Designing a minibinder against a Methanobacterium protein

The target was the dinitrogenase iron-molybdenum cofactor biosynthesis domain-containing protein from Methanobacterium.

Target sequence: MPIKVAAASSDGKLVNQHFGKAQKFLIFEIKDNGEQEFIELRETDPRCGGDPDIKEKTIDLISDCDFLLVSQIGPGAQKKLLSRGVQPLIMPVFIEDALEKLYSLMQDE

Starting binder: WMSIEELVDVYRGFSEEEKREVKKYIEENVDKLSDEEYKEILLKLNEQGLYDILIFLFLARKRARQ

This is the structural model for those sequences.
């Protein structure tokens, strides 16, 4: 089954953003054969930076994804994502490498 | 036998064969976890960097819920 993955990235190459500070999420799909497809860039609204509800809006933004790649994330945000069916993974590496690792781990029986 | 939560504490020290047995056990029992137990286990796995078992548990739960 195809898997949708959000990557928290400021440069489009590295998973380099803490979830609480991330404003840009690149959305990928990993196909059943392991091919990675870039779908779109999603961005948070910069007006909401100090809003206590910004985490919920950010979670809404990527809530259709199965996995979220971040460099760091706190336990409260992790629980909220899991309640929405999104598994965060702390993988501060190149996005391509993170997606390959994720696929490899999914194939491990 | 050990609970899934207890298995997380010792998983890092398991052989590859033992890890395969843990995965089999998870597949057979994942539907018995409460939502809160499930979330706590995944938090612990993520904190410990145990991604092979983390991803397996996540996918097994997703399959069980369909």
């Amino acid at each position: 089954m195809p898997i949708k993955v959000a990557a928290a990235s400021s440069d489009g190459k590295l998973v380099n953003q803490h979830f609480g500070k991330a404003q840009k999420f690149l959305i990928f799909e990993i196909k059943d054969n392991g091919e990675q497809e870039f779908i779109e860039l999603r961005e948070t609204d910069p007006r909401c930076g100090g809003d206590p509800d910004i985490k919920e809006k950010t979670i809404d933004l990527i809530s259709d994804c199965d996995f979220l790649l971040v460099s760091q994330i706190g336990p409260g945000a992790q629980k909220k994502l899991l309640s929405r069916g999104v598994q965060p993974l702390i993988m501060p590496v190149f996005i391509e490498d993170a997606l390959e690792k994720l696929y490899s781990l999914m194939q491990d029986e | 036998w050990m609970s899934i939560e207890e298995l997380v504490d010792v998983y890092r020290g398991f052989s590859e064969e033992e890890k395969r047995e843990v995965k089999k056990y998870i597949e057979e029992n994942v539907d018995k976890l409460s939502d809160e137990e499930y979330k706590e286990i995944l938090l612990k796995l993520n904190e410990q960097g145990l991604y092979d078992i983390l991803i397996f548990l996540f996918l097994a739960r997703k399959r069980a819920r369909q």

Every structure and binding outcome here was predicted from a modeled interface, and none was measured.

1. Relative to the starting binder, the first reference, swapping arginine 20 to glutamate and tyrosine 51 to lysine weakened the predicted association. Lys51 kept the hydrogen bond to the backbone of target Ile90 and the packing on Met91, but lost Leu89. Glu20 put negative charge near the target's Asp108. Either lost packing or repulsion could have been responsible.

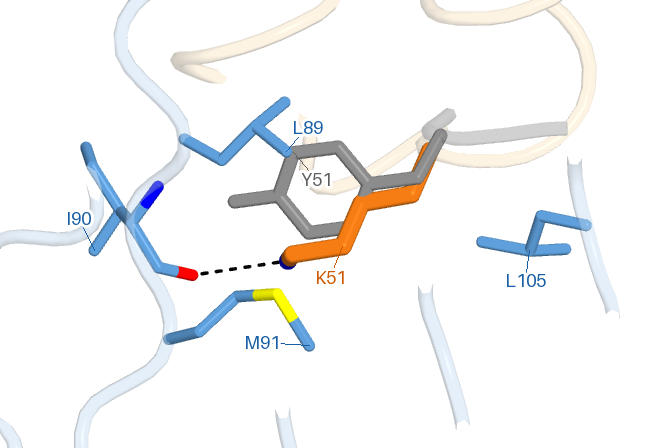
Tyrosine 51 to lysine near target Leu89, Ile90 and Met91, with the old side chain gray, the new one orange and target residues blue. The close-ups each come from a single predicted structure, whose polar contacts are dashed; the description keeps to bonds found in a majority of the models.

2. Swapping lysine 39 to tyrosine, asparagine 46 to tyrosine and leucine 54 to glutamine probably cost a great deal of affinity. No reliable complex was predicted. In the reference, Asn46 hydrogen-bonded to target Gln78 and the Pro88 backbone, Lys39 bonded to target Ser83, and Leu54 lay against target Gln87 and Leu89. A bulky ring may not have fitted Asn46's niche.

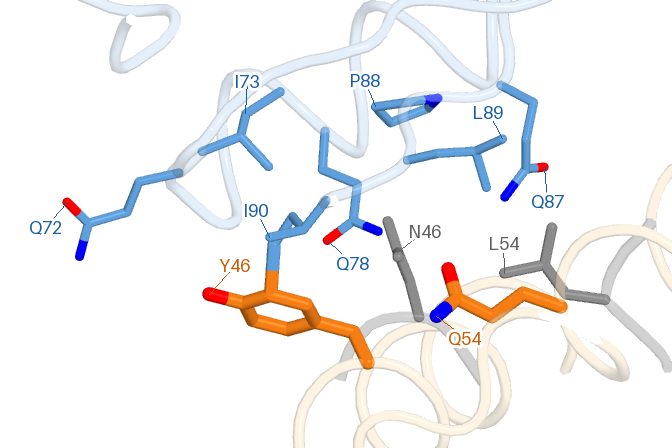
Asparagine 46 to tyrosine and leucine 54 to glutamine, near target Gln78, Gln87, Pro88 and Leu89.

3. The candidate carrying tyrosine 51 to isoleucine and isoleucine 55 to tyrosine showed essentially no change in predicted affinity, so the reference stayed. Ile51 still covered target Leu89 and Met91, without the backbone hydrogen bond. Tyr55 traded target Leu102 for Met106. Preserving nonpolar contact seemed sufficient here.

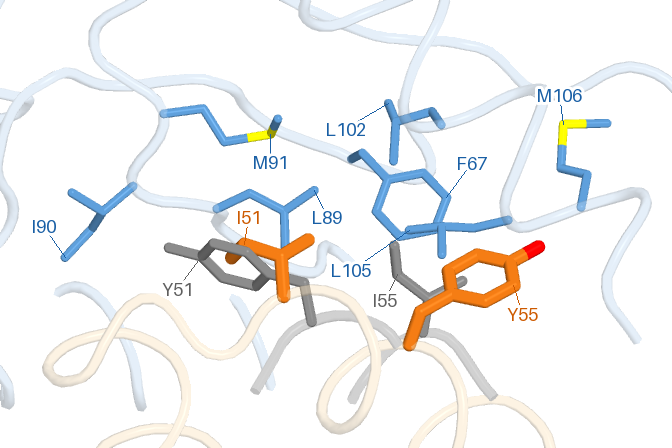
Isoleucine 55 to tyrosine and tyrosine 51 to isoleucine, near target Phe67, Leu89, Met91 and Leu105.

4. With aspartate 52 to tyrosine and lysine 62 to glutamate, binding was predicted to be far looser, and the model found no dependable arrangement. Asp52 had sat unfavorably near the target's Asp108, while Lys62 had formed a salt bridge with target Asp66. Reversing that lysine's charge plausibly turned attraction into repulsion, though the tyrosine may also have contributed.

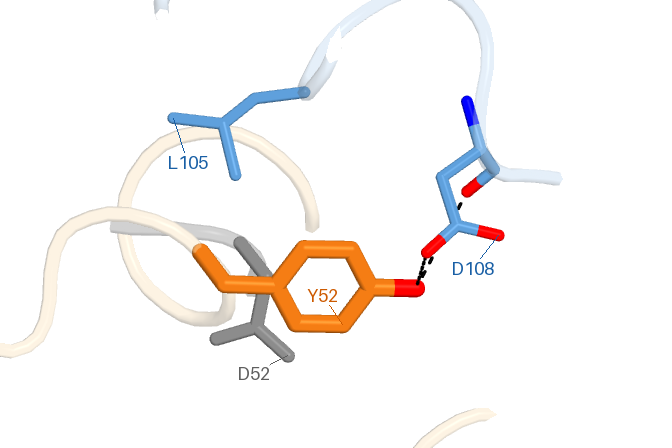
Aspartate 52 to tyrosine, near target Leu105 and Asp108.

5. Swapping lysine 39 to tryptophan, leucine 43 to glutamate and leucine 54 to histidine weakened the modeled association. Trp39 lost the hydrogen bond to target Ser83. Glu43 no longer packed on target Lys79, and the binder's Glu40 lost its salt bridge to that lysine. His54 added hydrogen bonds to target Gln87, apparently too little compensation.

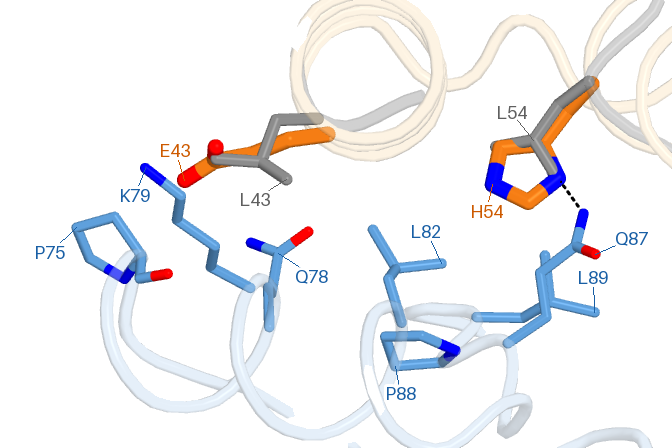
Leucine 43 to glutamate and leucine 54 to histidine, near target Pro75, Gln78, Lys79 and Gln87.

6. Swapping valine 22 to alanine and tyrosine 51 to phenylalanine gave a predicted gain in affinity, and this candidate became the reference. Position 22 made no lasting target contact either way. Phe51 kept its packing on target Leu89 and Met91 but gave up the bond to the Ile90 backbone, suggesting that the hydroxyl was dispensable. Neither swap was tested alone.

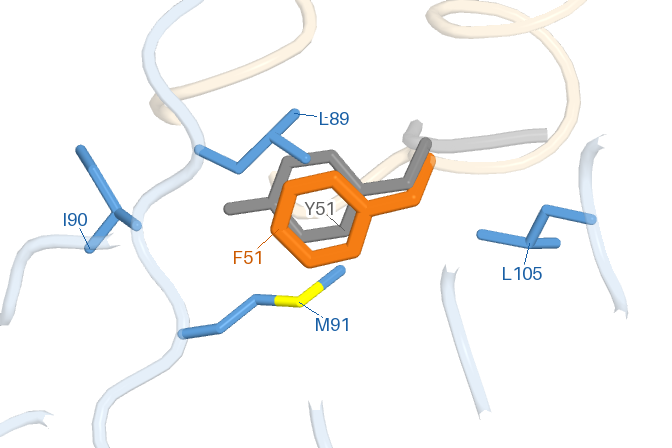
Tyrosine 51 to phenylalanine, near target Leu89, Ile90 and Met91.

7. Compared with this reference, the candidate carrying leucine 43 to valine and isoleucine 55 to tyrosine had about the same predicted affinity and was not adopted. The shorter Val43 kept target Pro75 and Gln78 but lost Lys79. Tyr55 kept target Phe67, Leu105 and Met106 but lost Leu102. Both sites seemed to tolerate a change in size.

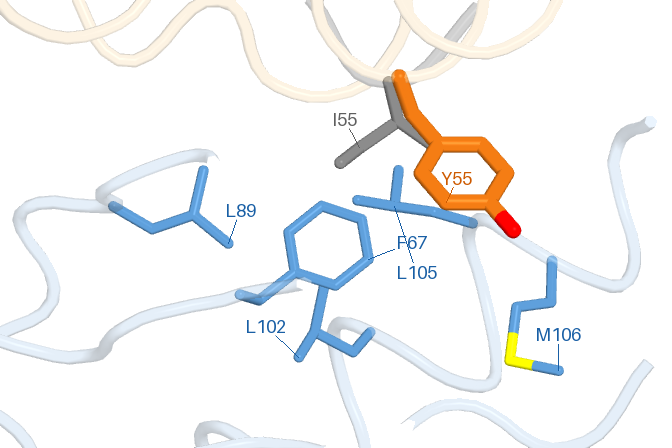
Isoleucine 55 to tyrosine, near target Phe67, Leu102, Leu105 and Met106.

8. With lysine 39 to phenylalanine, leucine 43 to glutamate and phenylalanine 51 to tyrosine, predicted binding was looser. Tyr51 restored the bond to the target's Ile90 backbone, while Phe39 exchanged the bond to target Ser83 for packing on Lys79. As in candidate 5, an aromatic at 39 and glutamate at 43 coincided with loss of the binder's Glu40 salt bridge.

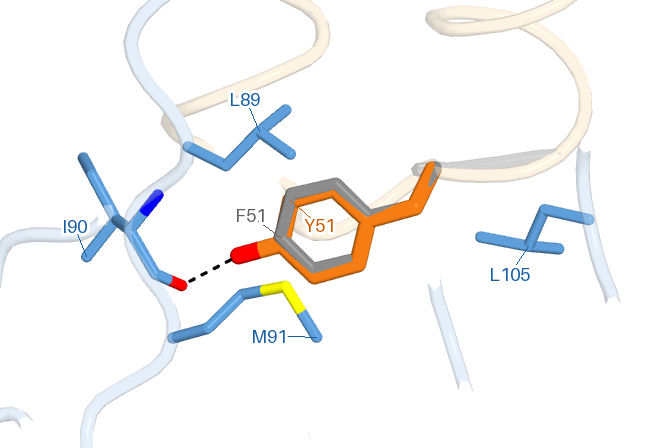
Phenylalanine 51 to tyrosine, near target Leu89, Ile90 and Met91.

9. Swapping leucine 43 to valine and glutamate 47 to tyrosine strengthened the predicted association, and both were carried forward. Glu47 had only hydrogen-bonded to target Gln78. Tyr47 kept that bond, added one to the target's Ile73 backbone and packed on Ile90, while Val43 again lost target Lys79. The tyrosine's reach was the likelier explanation, although it was not isolated.

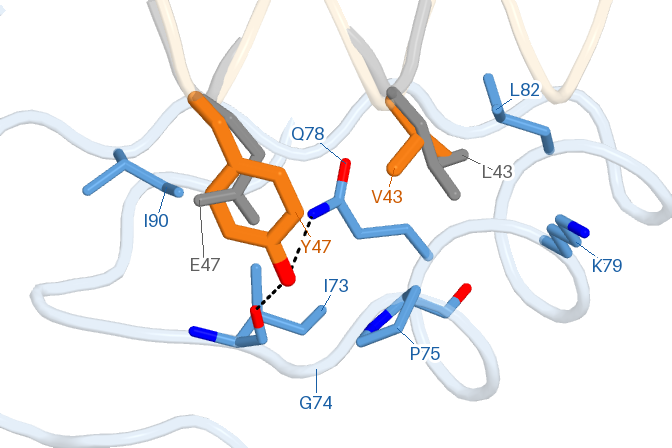
Leucine 43 to valine and glutamate 47 to tyrosine, near target Ile73, Pro75, Gln78 and Ile90.

10. Swapping leucine 42 to aspartate, asparagine 46 to glycine and lysine 62 to arginine brought a large predicted loss of affinity, with no trustworthy binding geometry. Aspartate put charge where leucine had covered target Leu82. Glycine removed the amide that bonded to target Gln78 and the Pro88 and Ile90 backbones. Both seemed harsher than Arg62, which preserved the positive charge.

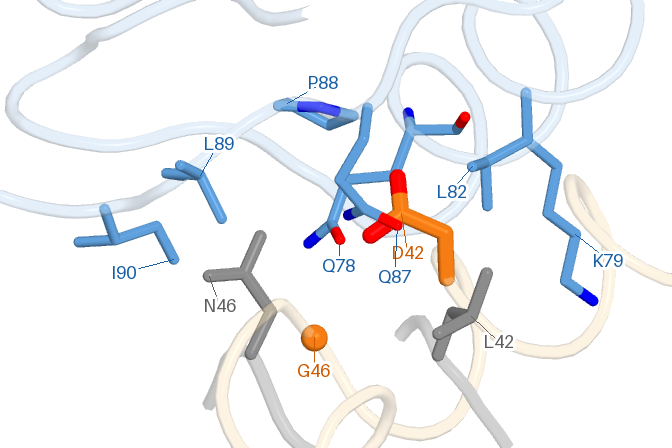
Asparagine 46 to glycine and leucine 42 to aspartate, overlaid on the reference pose near target Gln78, Leu82, Pro88 and Ile90.

11. The candidate carrying lysine 23 to serine, tyrosine 47 to leucine and phenylalanine 56 to lysine showed a steep drop in predicted affinity. Leu47 lost both of tyrosine's hydrogen bonds and only grazed target Gln78 and Ile90. Ser23 lost contact with target Glu109, while Lys56 gained a salt bridge to target Asp108. The result was consistent with an important role for Tyr47.

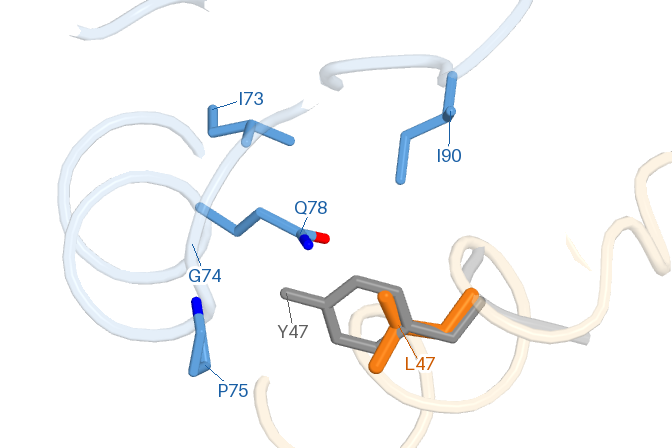
Tyrosine 47 to leucine, near target Ile73, Gln78 and Ile90.

12. With glutamate 40 to valine, leucine 54 to glutamate and leucine 59 to arginine, modeled binding was looser. Val40 could not form the salt bridge to target Lys79. Glu54 hydrogen-bonded to target Gln87 but left Leu89, and Arg59 still lay against target Met106. The new hydrogen bond apparently did not repay the lost charge pairing and nonpolar contact.

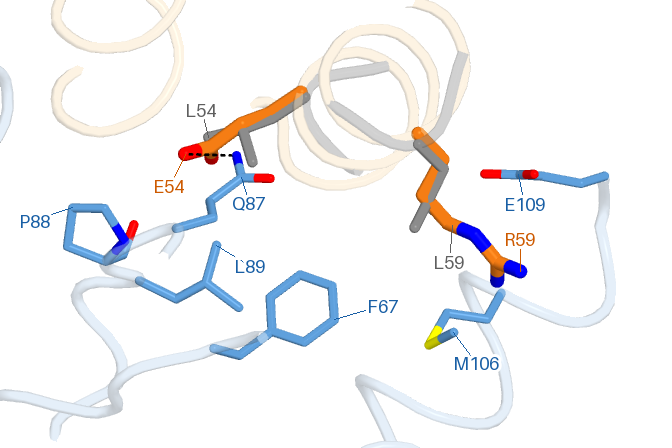
Leucine 54 to glutamate and leucine 59 to arginine, near target Gln87, Leu89 and Met106.

13. Swapping glutamate 40 to aspartate and glutamine 48 to glutamate left the predicted association about the same, and the reference stood. Asp40 kept the salt bridge to target Lys79, and position 48 formed no stable contact before or after. Charge seemed to matter more than length at 40.

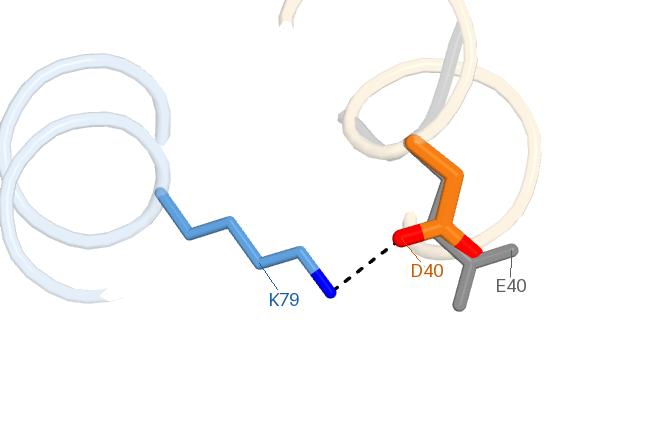
Glutamate 40 to aspartate, beside target Lys79.

14. Swapping glutamate 5 to glutamine, glutamate 27 to arginine and leucine 57 to methionine produced a predicted gain in affinity, making this the reference. None of these positions touched the target consistently, so their contacts did not explain the gain. Elsewhere, the binder's Lys23 formed a salt bridge with target Asp108 and its Ile55 reached target Leu89, possibly through an indirect adjustment.

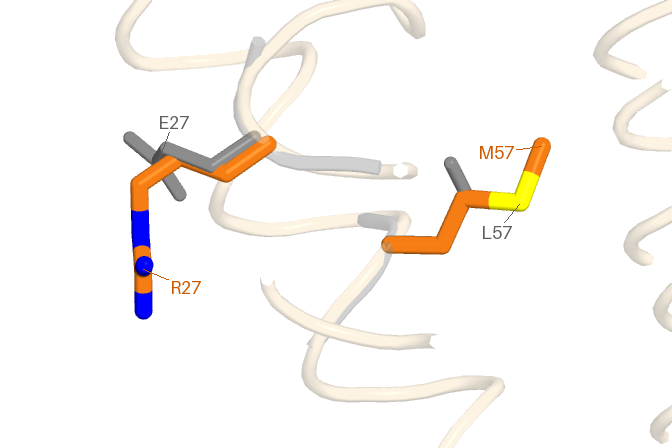
Glutamate 27 to arginine and leucine 57 to methionine, with no target residue near enough to draw.

15. The candidate carrying leucine 42 to isoleucine and phenylalanine 51 to arginine showed a severe loss of predicted affinity and could not be placed reliably. Arginine brought charge to the site where phenylalanine had covered target Leu89 and Met91, echoing the lysine in candidate 1. Isoleucine's different branching may also have disturbed packing on target Leu82.

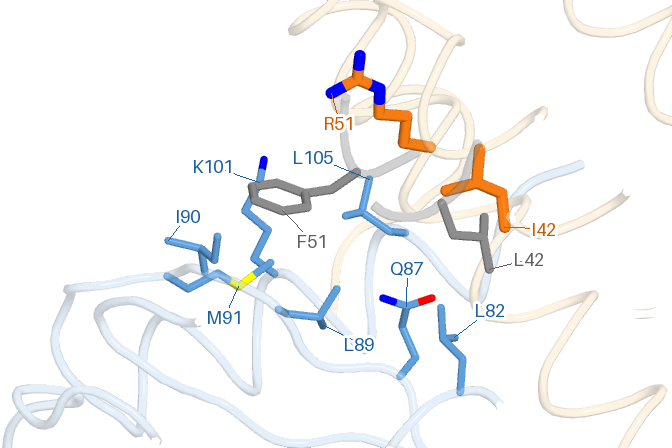
Phenylalanine 51 to arginine and leucine 42 to isoleucine, overlaid on the reference pose near target Leu82, Leu89 and Met91.

16. With phenylalanine 51 to tryptophan and aspartate 52 to tyrosine, predicted binding was much looser and the complex was uncertain. Phe51 had fitted against target Leu89 and Met91, while Asp52 had just brushed target Leu105. Two larger side chains may have crowded this surface. Tyr52 had also appeared in candidate 4, so tryptophan could not be singled out.

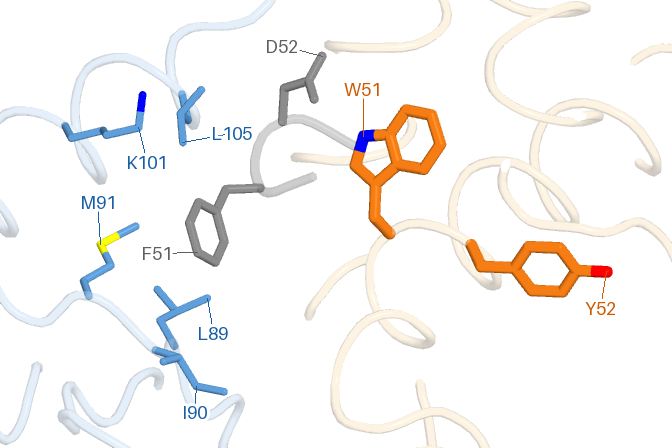
Phenylalanine 51 to tryptophan and aspartate 52 to tyrosine, overlaid on the reference pose near target Leu89, Met91 and Leu105.

17. Swapping glutamate 40 to histidine and valine 43 to threonine greatly weakened the predicted association, leaving no credible model of the complex. Histidine removed the negative partner of target Lys79. Threonine introduced a hydroxyl where valine had packed on target Pro75, Gln78 and Lys79. Together they probably undermined this part of the interface.

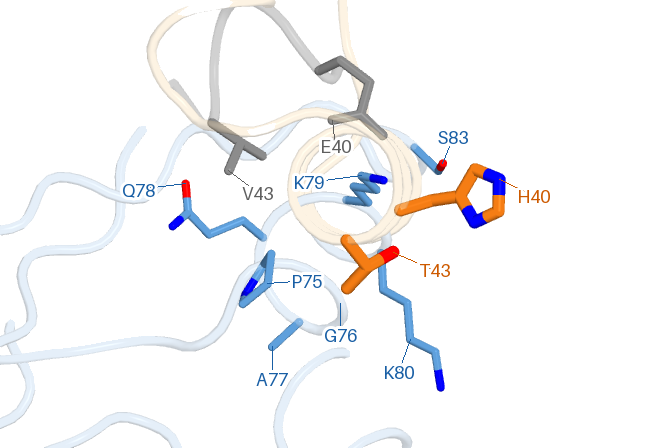
Valine 43 to threonine and glutamate 40 to histidine, overlaid on the reference pose near target Pro75, Gln78 and Lys79.

Candidate 14 was the best overall, with a confidently modeled interface and far stronger predicted binding than the starting binder. It carried Gln5, Ala22, Arg27, Val43, Tyr47, Phe51 and Met57.

Final binder: WMSIQELVDVYRGFSEEEKREAKKYIRENVDKLSDEEYKEILVKLNYQGLFDILIFMFLARKRARQ

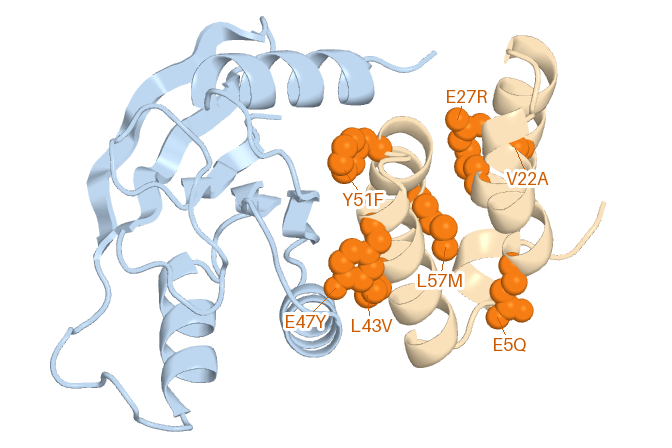
The final complex, with the target pale blue, the binder pale orange and side chains that differ from the start as orange spheres.

The predictions favored an interface built on the binder's third and fourth helices. On the third, they favored leucine at 42 against target Leu82, valine or leucine at 43 against target Pro75, and Asn46 and Tyr47 hydrogen-bonding around target Gln78 and the nearby backbone. On the fourth, they favored phenylalanine at 51 over target Leu89 and Met91. Nonpolar side chains at 54, 55, 58 and 59 covered the rest of the patch formed by the target's Phe67, Leu89, Leu102, Leu105 and Met106.

Around this core, the favored design paired acidic residues at 36 and 40 with target Lys79, Lys39 with target Ser83, Lys62 with target Asp66, and Lys23 with target Asp108. Because swaps came in groups, the cautions remained inferences. The predictions disfavored charged or polar replacements at 42, 43 and 54, positive charge at 51, aromatics at 39 and 52, and the loss of Asn46, Tyr47 or the acid at 40.